Editing a nanobody against an S26 family signal peptidase

The target is an S26 family signal peptidase from Ferrimicrobium sp.

Target sequence: MRRRARLALSLPSLVMASGALAWAMVQRYEVVGDSMCPTLTHGDRLLVLKWRWVPVGRILVLQDSHSDDPFIKRLVRRSHSSIWVEGDNSLGSTDSRQLGWFSNKSVVGWAIYRYYPSSRAGSLIGE

Starting nanobody: EVQLVESGGGLVQPGGSLRLSCTASGMTYKIQSMGWYRQAPGNQRELAATITSDGDTEYADSVKGRFTISRDKNTVYLQMNSLKPEDTAVYYCHLALLDDDDVYERYWGQGTQVTVSS

Structure prediction before any mutation:
């Protein structure tokens, strides 16, 4: 006698799987330098969602294969697969104003939350 | 090898006009963008104007409405109108190529002097 078992996905199982996937897409970064002052300050620690298609106006993390270190800038403009990025501290930032366009493939992710220091912790999504 | 040939600089009175041109040759990768950056003595090199292969443009705020960038294949042009003494700088042609790793390789011309003086 063959039992037909219908696989029922429970709501708790779906929630746990979705949470595990979301956690795997988040990475921690520490701000070095002053290019994003006053919005971000040296030593701020951020949660970064590993998602390439960051909305214009938001803070993103970049790294290309020609650089050893990632860097943090604001997305000012997108043109097809190219992005124009600028630091909020124009005097202390080397960005597209000196280097021109960057490839969208250099985007590591979207800085969505500052978790440290606690006195300045909060969402960056509206930033 | 990649070469950038610049022309059109010079001395001009305030309110005058100049047209810069730059022709790129020797590329093995596709052009992603071309443009012009400028450097006055004691300052960092900064954007004047850039144009992507898709025709999108970006200008420094200080030149908007006075400068116009355009591109015809491997040649980029900068029409500079209503020139001011503050526009005095060395203007560098800029070329970005899209390499096989989707990283932009950047090249700079030798620079052409633009002097706006009475």
């Amino acid at each position: 006698m063959r039992r037909r078992a219908r696989l029922a996905l429970s709501l708790p199982s779906l929630v746990m799987a979705s949470g595990a996937l979301a956690w795997a897409m988040v990475q921690r970064y520490e701000v070095v330098g002053d290019s994003m002052c006053p919005t971000l300050t040296h030593g701020d620690r951020l949660l970064v969602l590993k998602w390439r298609w960051v909305p214009v106006g938001r803070i993103l993390v970049l790294q290309d294969s020609h650089s050893d270190d990632p860097f943090i800038k604001r997305l000012v403009r997108r043109s097809h697969s190219s992005i124009w990025v600028e630091g909020d501290n124009s005097l202390g930032s080397t960005d597209s104003r000196q280097l021109g366009w960057f490839s969208n493939k250099s985007v590591v992710g979207w800085a969505i939350y500052r978790y440290y220091p606690s006195s300045r912790a909060g969402s960056l999504i509206g930033e | 090898e990649v070469q950038l040939v610049e022309s059109g600089g010079g001395l001009v009175q305030p309110g005058g006009s100049l047209r810069l041109s730059c022709t790129a040759s020797g590329m093995t990768y596709k052009i992603q963008s071309m443009g012009w950056y400028r450097q006055a003595p004691g300052n960092q090199r900064e954007l004047a104007a850039t144009i992507t292969s898709d025709g999108d443009t970006e200008y420094a705020d200080s030149v908007k409405g006075r400068f116009t960038i355009s591109r015809d294949k491997n040649t980029v042009y900068l029409q500079m109108n209503s020139l001011k003494p503050e526009d005095t700088a060395v203007y560098y042609c800029h070329l970005a190529l899209l390499d096989d790793d989707d990283v932009y390789e950047r090249y700079w011309g030798q620079g052409t002097q633009v002097t706006v003086s009475s």

All structures and binding changes described here are a computational model's predictions, not experimental observations.

The first trial changes the nanobody's Glu58 to Tyr, His94 to Arg and Arg106 to Lys (numbering runs sequentially along each chain). Glu58, in CDR2, forms a salt bridge with the target's Arg77 and rests against Trp84. In CDR3, His94 grazes target Leu99, while Arg106 hydrogen bonds to the backbone of Leu99 and Trp101. The variant is less likely to bind, by the model. Tyr58 trades the salt bridge for a hydrogen bond to target Glu86, and Arg94 and Lys106 both bond to Leu99, but neither to Trp101. Either loss could matter.

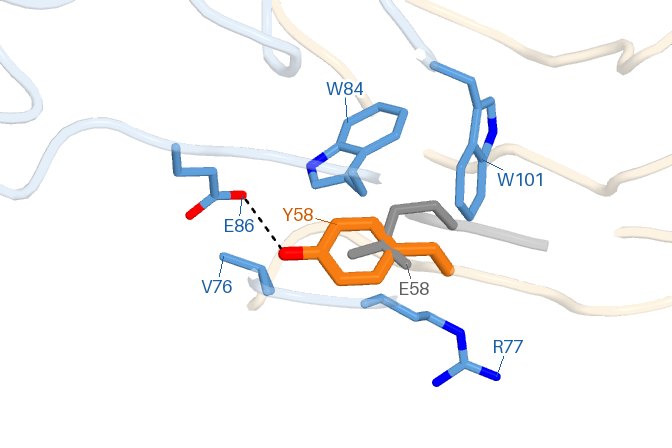
Glu58 to Tyr near target Arg77, Trp84 and Glu86, with the old side chain gray, the new one orange and target residues blue. Here and below, any dashes link polar atoms that lie close in one sampled model; the discussion ignores those that don't recur across predictions.

Next come Asp54 to Tyr, Asp56 to Asn and Tyr104 to Leu. The two CDR2 aspartates hydrogen bond to the target's His80 and Ser79, respectively, while Tyr104 in CDR3 bonds to target Ser82 and lies against Trp101, Phe102 and Ser103. Predicted stability hardly moves, so the starting design remains the parent sequence. Tyr54 touches His80, Asn56 retains its bond, and Leu104 still meets Trp101 and Phe102, which may be enough to stand in for the originals.

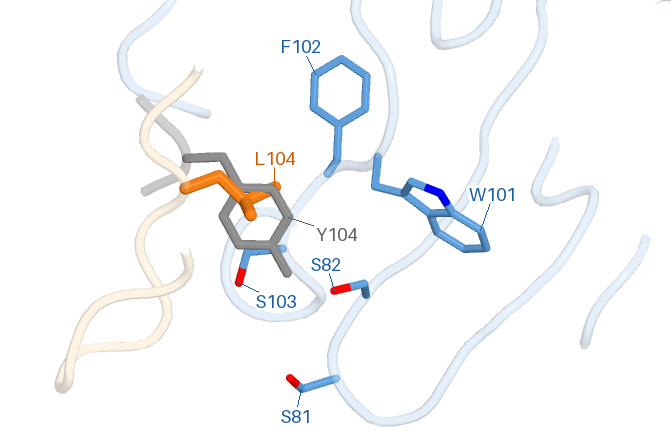
Tyr104 to Leu beside target Ser82, Trp101 and Phe102.

The third trial pairs Glu58 to Ala with Arg106 to Gln, again editing the partners of target Arg77 and Trp84 and of the Leu99 and Trp101 backbone. This is predicted to destabilize the complex. Ala58 makes no lasting contact, and Gln106 only brushes Leu99. Both side chains are shorter and uncharged, and probably cannot replace the lost interactions.

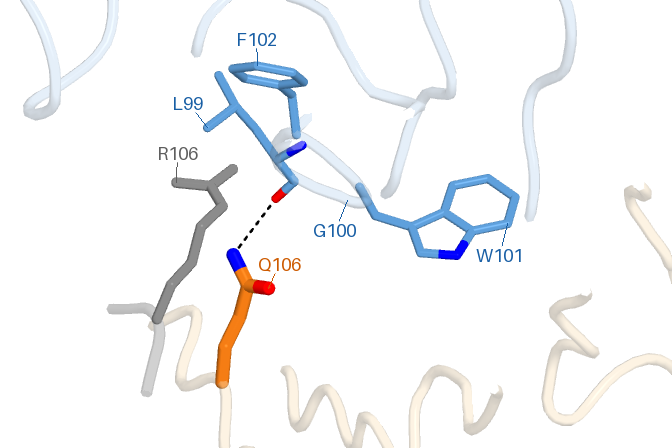
Arg106 to Gln beside target Leu99, Gly100 and Trp101.

Thr50 to Asn edits a CDR2 residue that sits against the target's Trp84. By the model, the result is far less likely to bind. No reliable bound arrangement emerges, so there are no new contacts to read. Threonine's compact shape and methyl group may suit the indole ring better than a polar amide does.

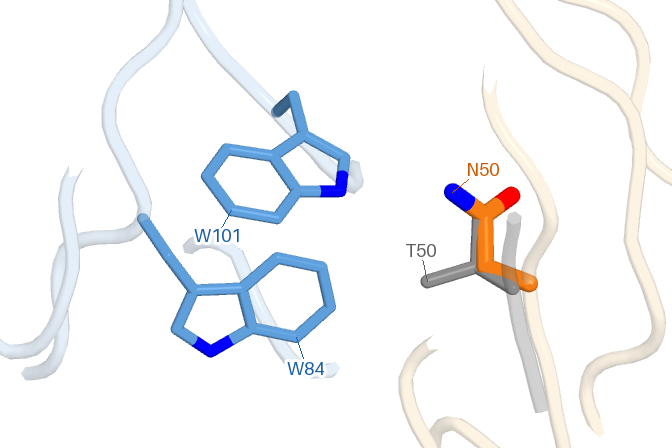
Thr50 to Asn near target Trp84 and Trp101.

The fifth trial combines Asp54 to Thr with Glu105 to Tyr. Asp54 bonds to target His80, while Glu105, in CDR3, only skims target His66. The pair is predicted to destabilize the complex severely. The model cannot place this nanobody with confidence, so contacts cannot explain the drop or assign it to either edit.

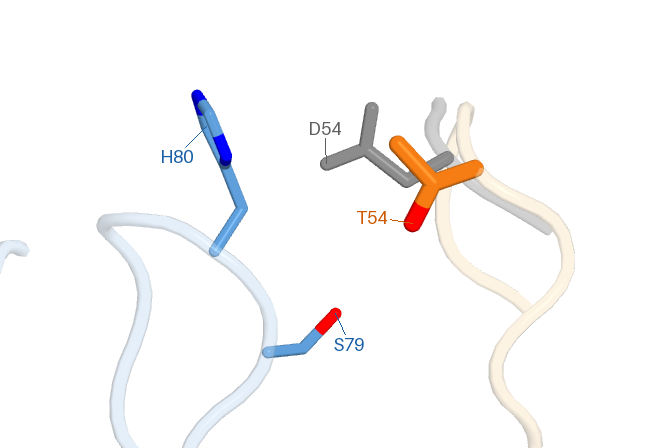
Asp54 to Thr beside target Ser79 and His80.

Asp54 to Glu is then tried with Asp102 to Gly. Asp54 holds target His80, and Asp102 in CDR3 has a salt bridge to target Lys105 and a backbone hydrogen bond to Ser103. The model finds this variant about as likely to bind as the parent sequence, which stays. Glu54 touches His80 without bonding, and Gly102 keeps only the backbone bond. The Lys105 salt bridge seems to add little, perhaps because water competes for both charges.

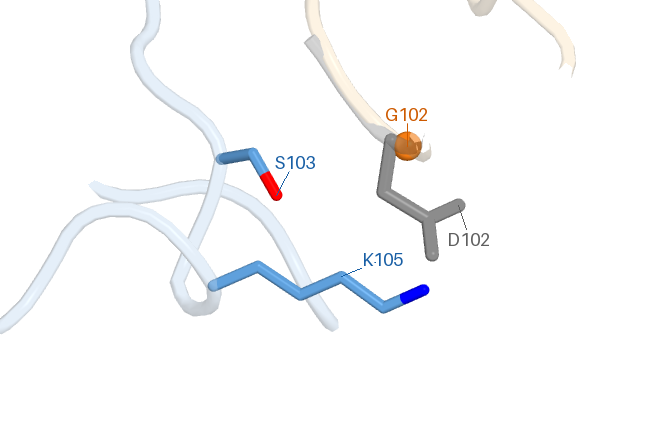
Asp102 to Gly beside target Ser103 and Lys105.

The seventh trial changes only Glu58 to Met, at the position that pairs with target Arg77 and touches Trp84. The edit is predicted to stabilize the complex and joins the parent sequence. Met58 lies against the target's Arg77, Trp84 and Trp101, while the nanobody's Thr50 and Gln44 gain hydrogen bonds to target Trp101 and Gln98. A flexible, nonpolar chain probably gains more against two tryptophans than the salt bridge provided.

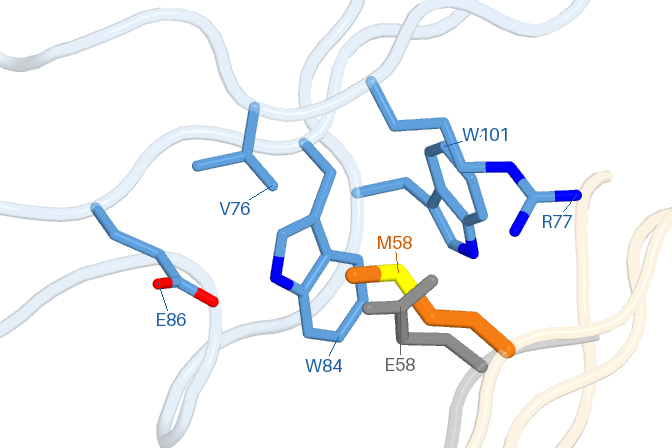
Glu58 to Met among target Arg77, Trp84 and Trp101.

Tyr104 to Thr replaces the ring that spans the target's Ser82, Trp101, Phe102 and Ser103. The modelled likelihood of binding is essentially unchanged, and the edit is set aside. Thr104 instead makes a backbone hydrogen bond to target His66. Elsewhere, the nanobody's Ser33 meets Trp101 and Thr52 bonds to target Ser79, though Gln44 lets go of Gln98. These small adjustments may offset the missing ring.

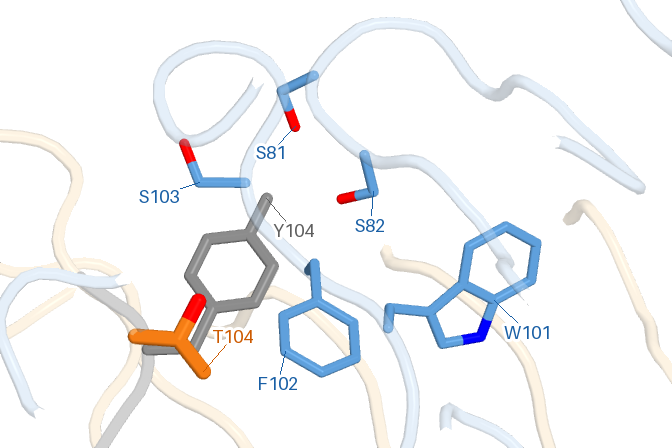
Tyr104 to Thr near target Ser82, Trp101 and Phe102.

The ninth trial makes three edits: Lys30 to Glu, Thr52 to Asn and Tyr104 to Thr. Lys30 in CDR1 has no persistent contact, Thr52 in CDR2 leans on target Trp101, and Tyr104 covers the patch just described. Together they make binding more likely, by the model, and all three enter the parent sequence. Asn52 keeps Trp101 and bonds to target Ser79, and neighboring Asp54 gains contacts with Ser79 and the His80 backbone. Glu30 stays unengaged and Thr104 touches only lightly. A closer CDR2 fit is a plausible cause, though Asn52 is not tested alone.

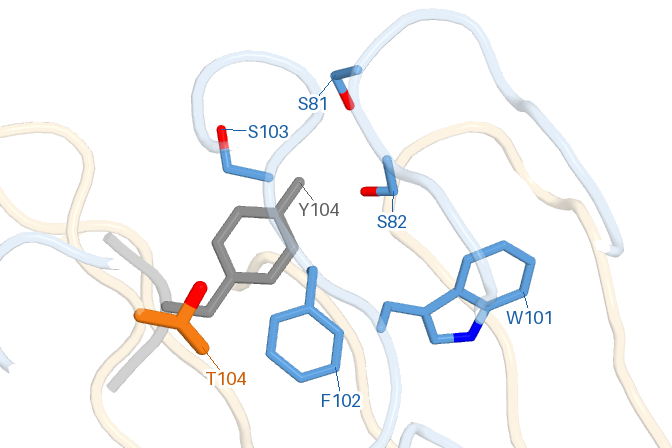
Tyr104 to Thr with target Ser82, Trp101 and Ser103.

Asp54 to Gln and Met58 to Tyr follow. Asp54 now engages the target loop from Ser79 to Ser81, and Met58 contacts target Arg77, Trp84 and Trp101. The prediction is a strongly destabilized complex. Gln54 touches only His80, with no hydrogen bonds, and Tyr58 only Trp84. The longer amide may overshoot the loop, and the rigid ring may fit less well than methionine, but their shares cannot be separated.

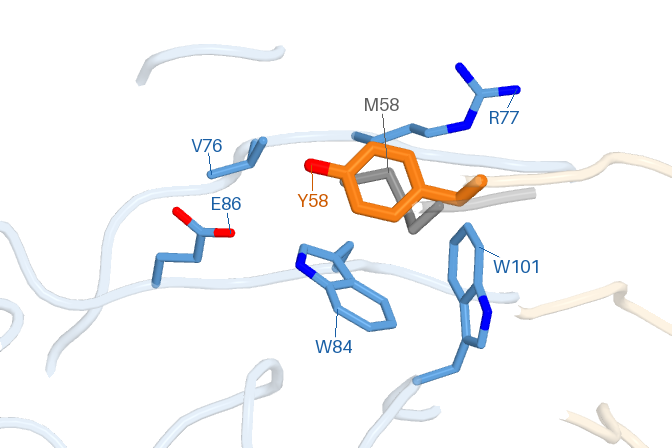
Met58 to Tyr among target Arg77, Trp84 and Trp101.

Glu105 to Tyr is now made alone, where glutamate just grazes target His66. It has no appreciable effect on predicted stability and is not kept. Tyr105 is equally peripheral, although the nanobody's Thr104 gains a backbone bond to His66. This casts suspicion on Thr54 in the fifth trial, with the caveat that the parent sequence has since changed.

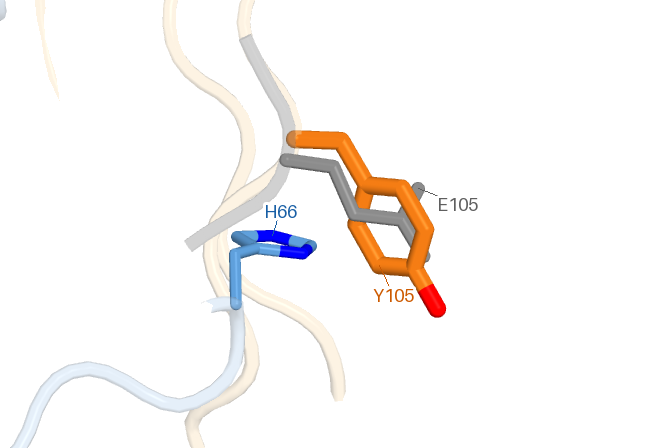
Glu105 to Tyr beside target His66.

The twelfth trial changes Ser33 to Arg in CDR1, where serine sits against the target's Trp101. Binding becomes much less likely, by the model. Arg33 hydrogen bonds to the target backbone at Leu99 and Trp101, while the nanobody's Arg106 loses its packing against Leu99. The contacts alone do not explain so large a drop, but burying a bulky positive charge near Arg106 may be costly.

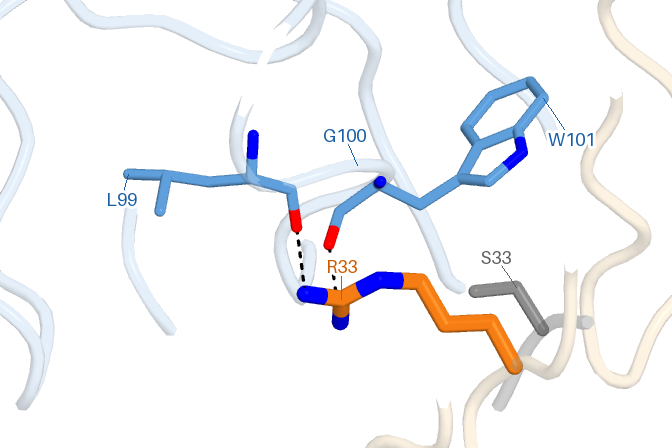
Ser33 to Arg beside target Leu99, Gly100 and Trp101.

Asn52 to Arg edits a residue that bonds to target Ser79 and touches Trp101. This is predicted to destabilize the complex greatly. Arg52 keeps both partners and adds a bond to target Ser82, and CDR3 gains backbone bonds. However, the nanobody's Ser33 loses its contact with Trp101, Thr50 its bond to Trp101, and framework Tyr37 its bond to target Ser96. The long side chain probably shifts the nanobody out of its seat.

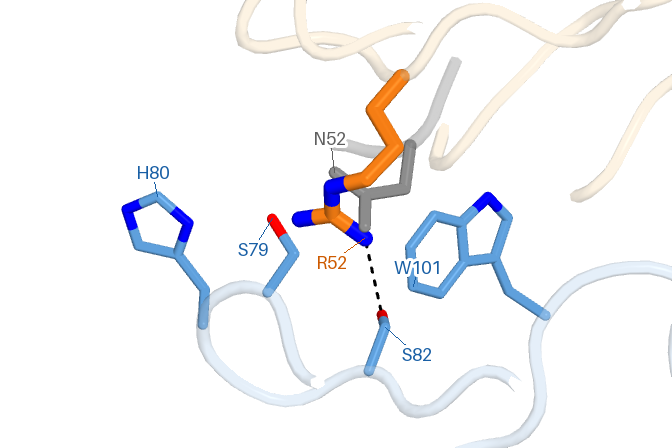
Asn52 to Arg near target Ser79, Ser82 and Trp101.

The fourteenth trial pairs Gln32 to Leu, in CDR1, with Thr104 to Val. Both old residues make only glancing contacts with target Trp101 and Ser103, and Gln32 also skims Ser82. The model rates the variant more likely to bind, and it becomes the parent sequence. Leu32 settles against Ser82, and Val104 makes a backbone bond to target Ser65. The nanobody's Asn52 and Asp56 gain contacts with Ser82 and Trp101, while its Val103 and Arg106 give some up. Replacing underused polar groups may lower the cost of shedding water.

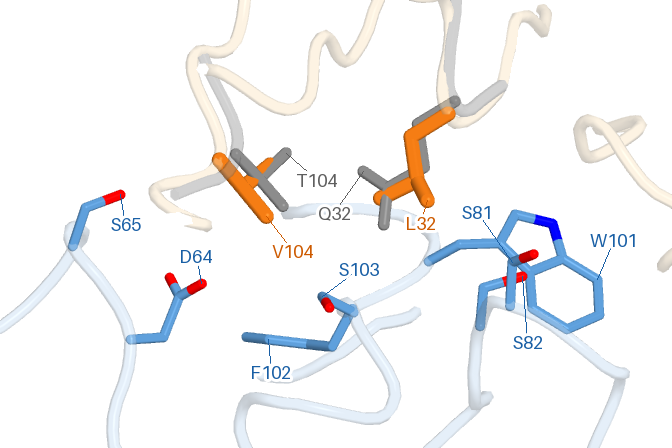
Gln32 to Leu and Thr104 to Val near target Ser65, Ser82 and Trp101.

Thr50 to Trp comes next, with Leu98 to Pro. Thr50 touches target Trp84 and Trp101 and hydrogen bonds to the latter, while Leu98 in CDR3 brushes target Ser103. A large destabilization is predicted. Trp50 meets both tryptophans and Gly100 but lacks the hydrogen bond, and Pro98 has no stable partner. The nanobody's Val104 also loses its bond to target Ser65, and Arg106 its salt bridge to Asp64. Crowding by tryptophan or a proline kink in CDR3 could be responsible.

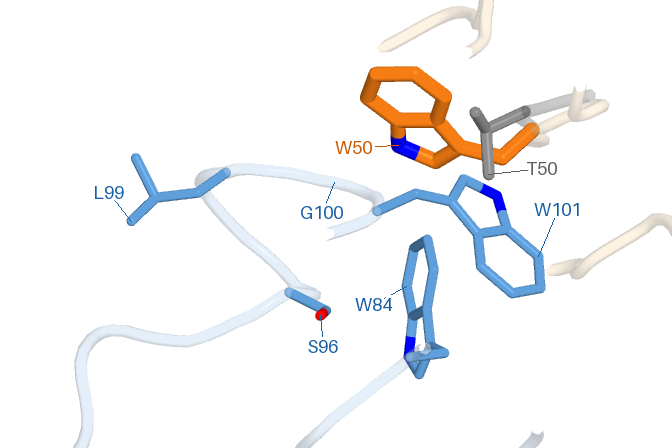
Thr50 to Trp among target Trp84, Gly100 and Trp101.

Asp54 to Gly removes a side chain that touches target Ser79 and His80 and bonds to the backbone of His80 and Ser81. By the model, this nanobody is less likely to bind. Gly54 has no lasting hold on the loop, and nearby Asp56 loses its salt bridge to target Arg77. The short carboxylate appears well placed to accept the loop's backbone hydrogen bonds.

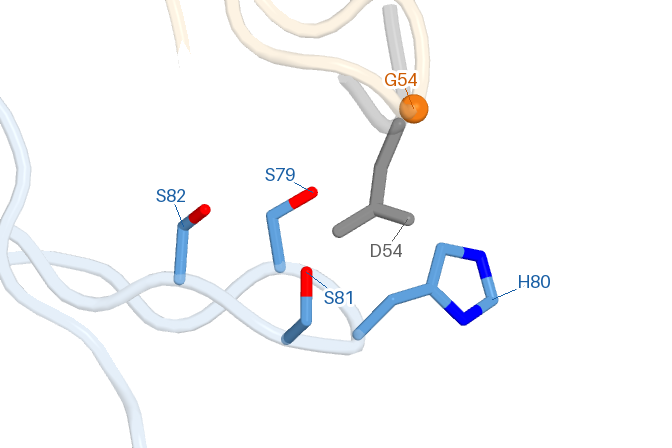
Asp54 to Gly beside target Ser79, His80 and Ser81.

The seventeenth trial combines Thr28 to Ile with Val104 to Thr. Thr28 in CDR1 makes no regular contact, and Val104 bonds through its backbone to target Ser65. Predicted stability stays about level, and the parent sequence is retained. Ile28 remains unengaged, while Thr104 bonds to target Asp64, apparently an even trade. This hints that Leu32 matters more than Val104 in their shared gain.

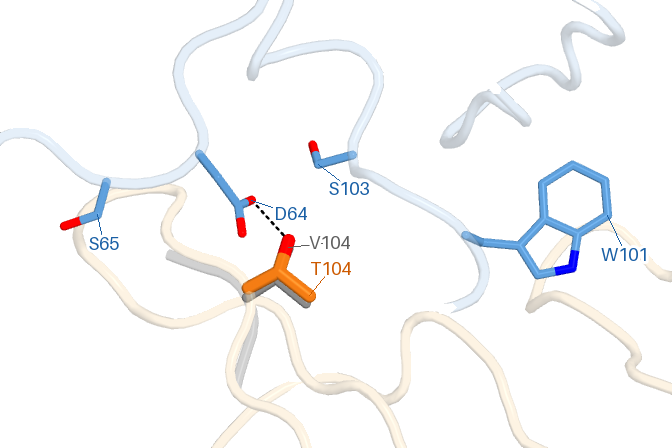
Val104 to Thr near target Asp64 and Ser65.

The best design carries Lys30 to Glu, Gln32 to Leu, Thr52 to Asn, Glu58 to Met and Tyr104 to Val. By the model, it is far more likely to bind than the starting nanobody, and its interface is predicted with confidence.

Final sequence: EVQLVESGGGLVQPGGSLRLSCTASGMTYEILSMGWYRQAPGNQRELAATINSDGDTMYADSVKGRFTISRDKNTVYLQMNSLKPEDTAVYYCHLALLDDDDVVERYWGQGTQVTVSS

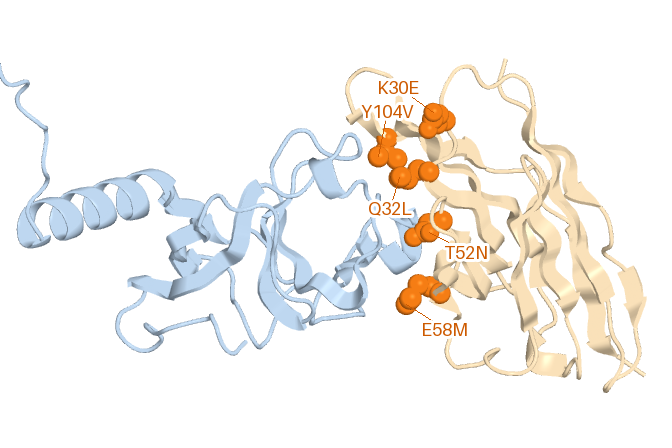
The final complex, with the target pale blue, the nanobody pale orange and side chains that differ from the start as orange spheres.

Against this target, the predictions favor a binder that covers Trp84 and Trp101 without crowding them, using flexible, nonpolar Met58 alongside small Thr50 and Ser33. For the target loop from Ser79 to Ser82, they favor short hydrogen-bonding side chains, namely Asn52, Asp54 and Asp56, with Leu32 resting on Ser82. The binder's Tyr37 and Arg106 hold the target backbone between Ser96 and Gly100 and look worth keeping, although neither is edited alone. Binder positions 102, 104 and 105 are more forgiving.

The predictions disfavor arginine at binder position 33 or 52, asparagine at 50 and glycine at 54. Tryptophan at 50, threonine or glutamine at 54, tyrosine or alanine at 58 and proline at 98 are suspect too, though each appears only alongside other edits. Near the two tryptophans, a snug fit seems to count for more than the extra hydrogen bonds a long side chain can reach.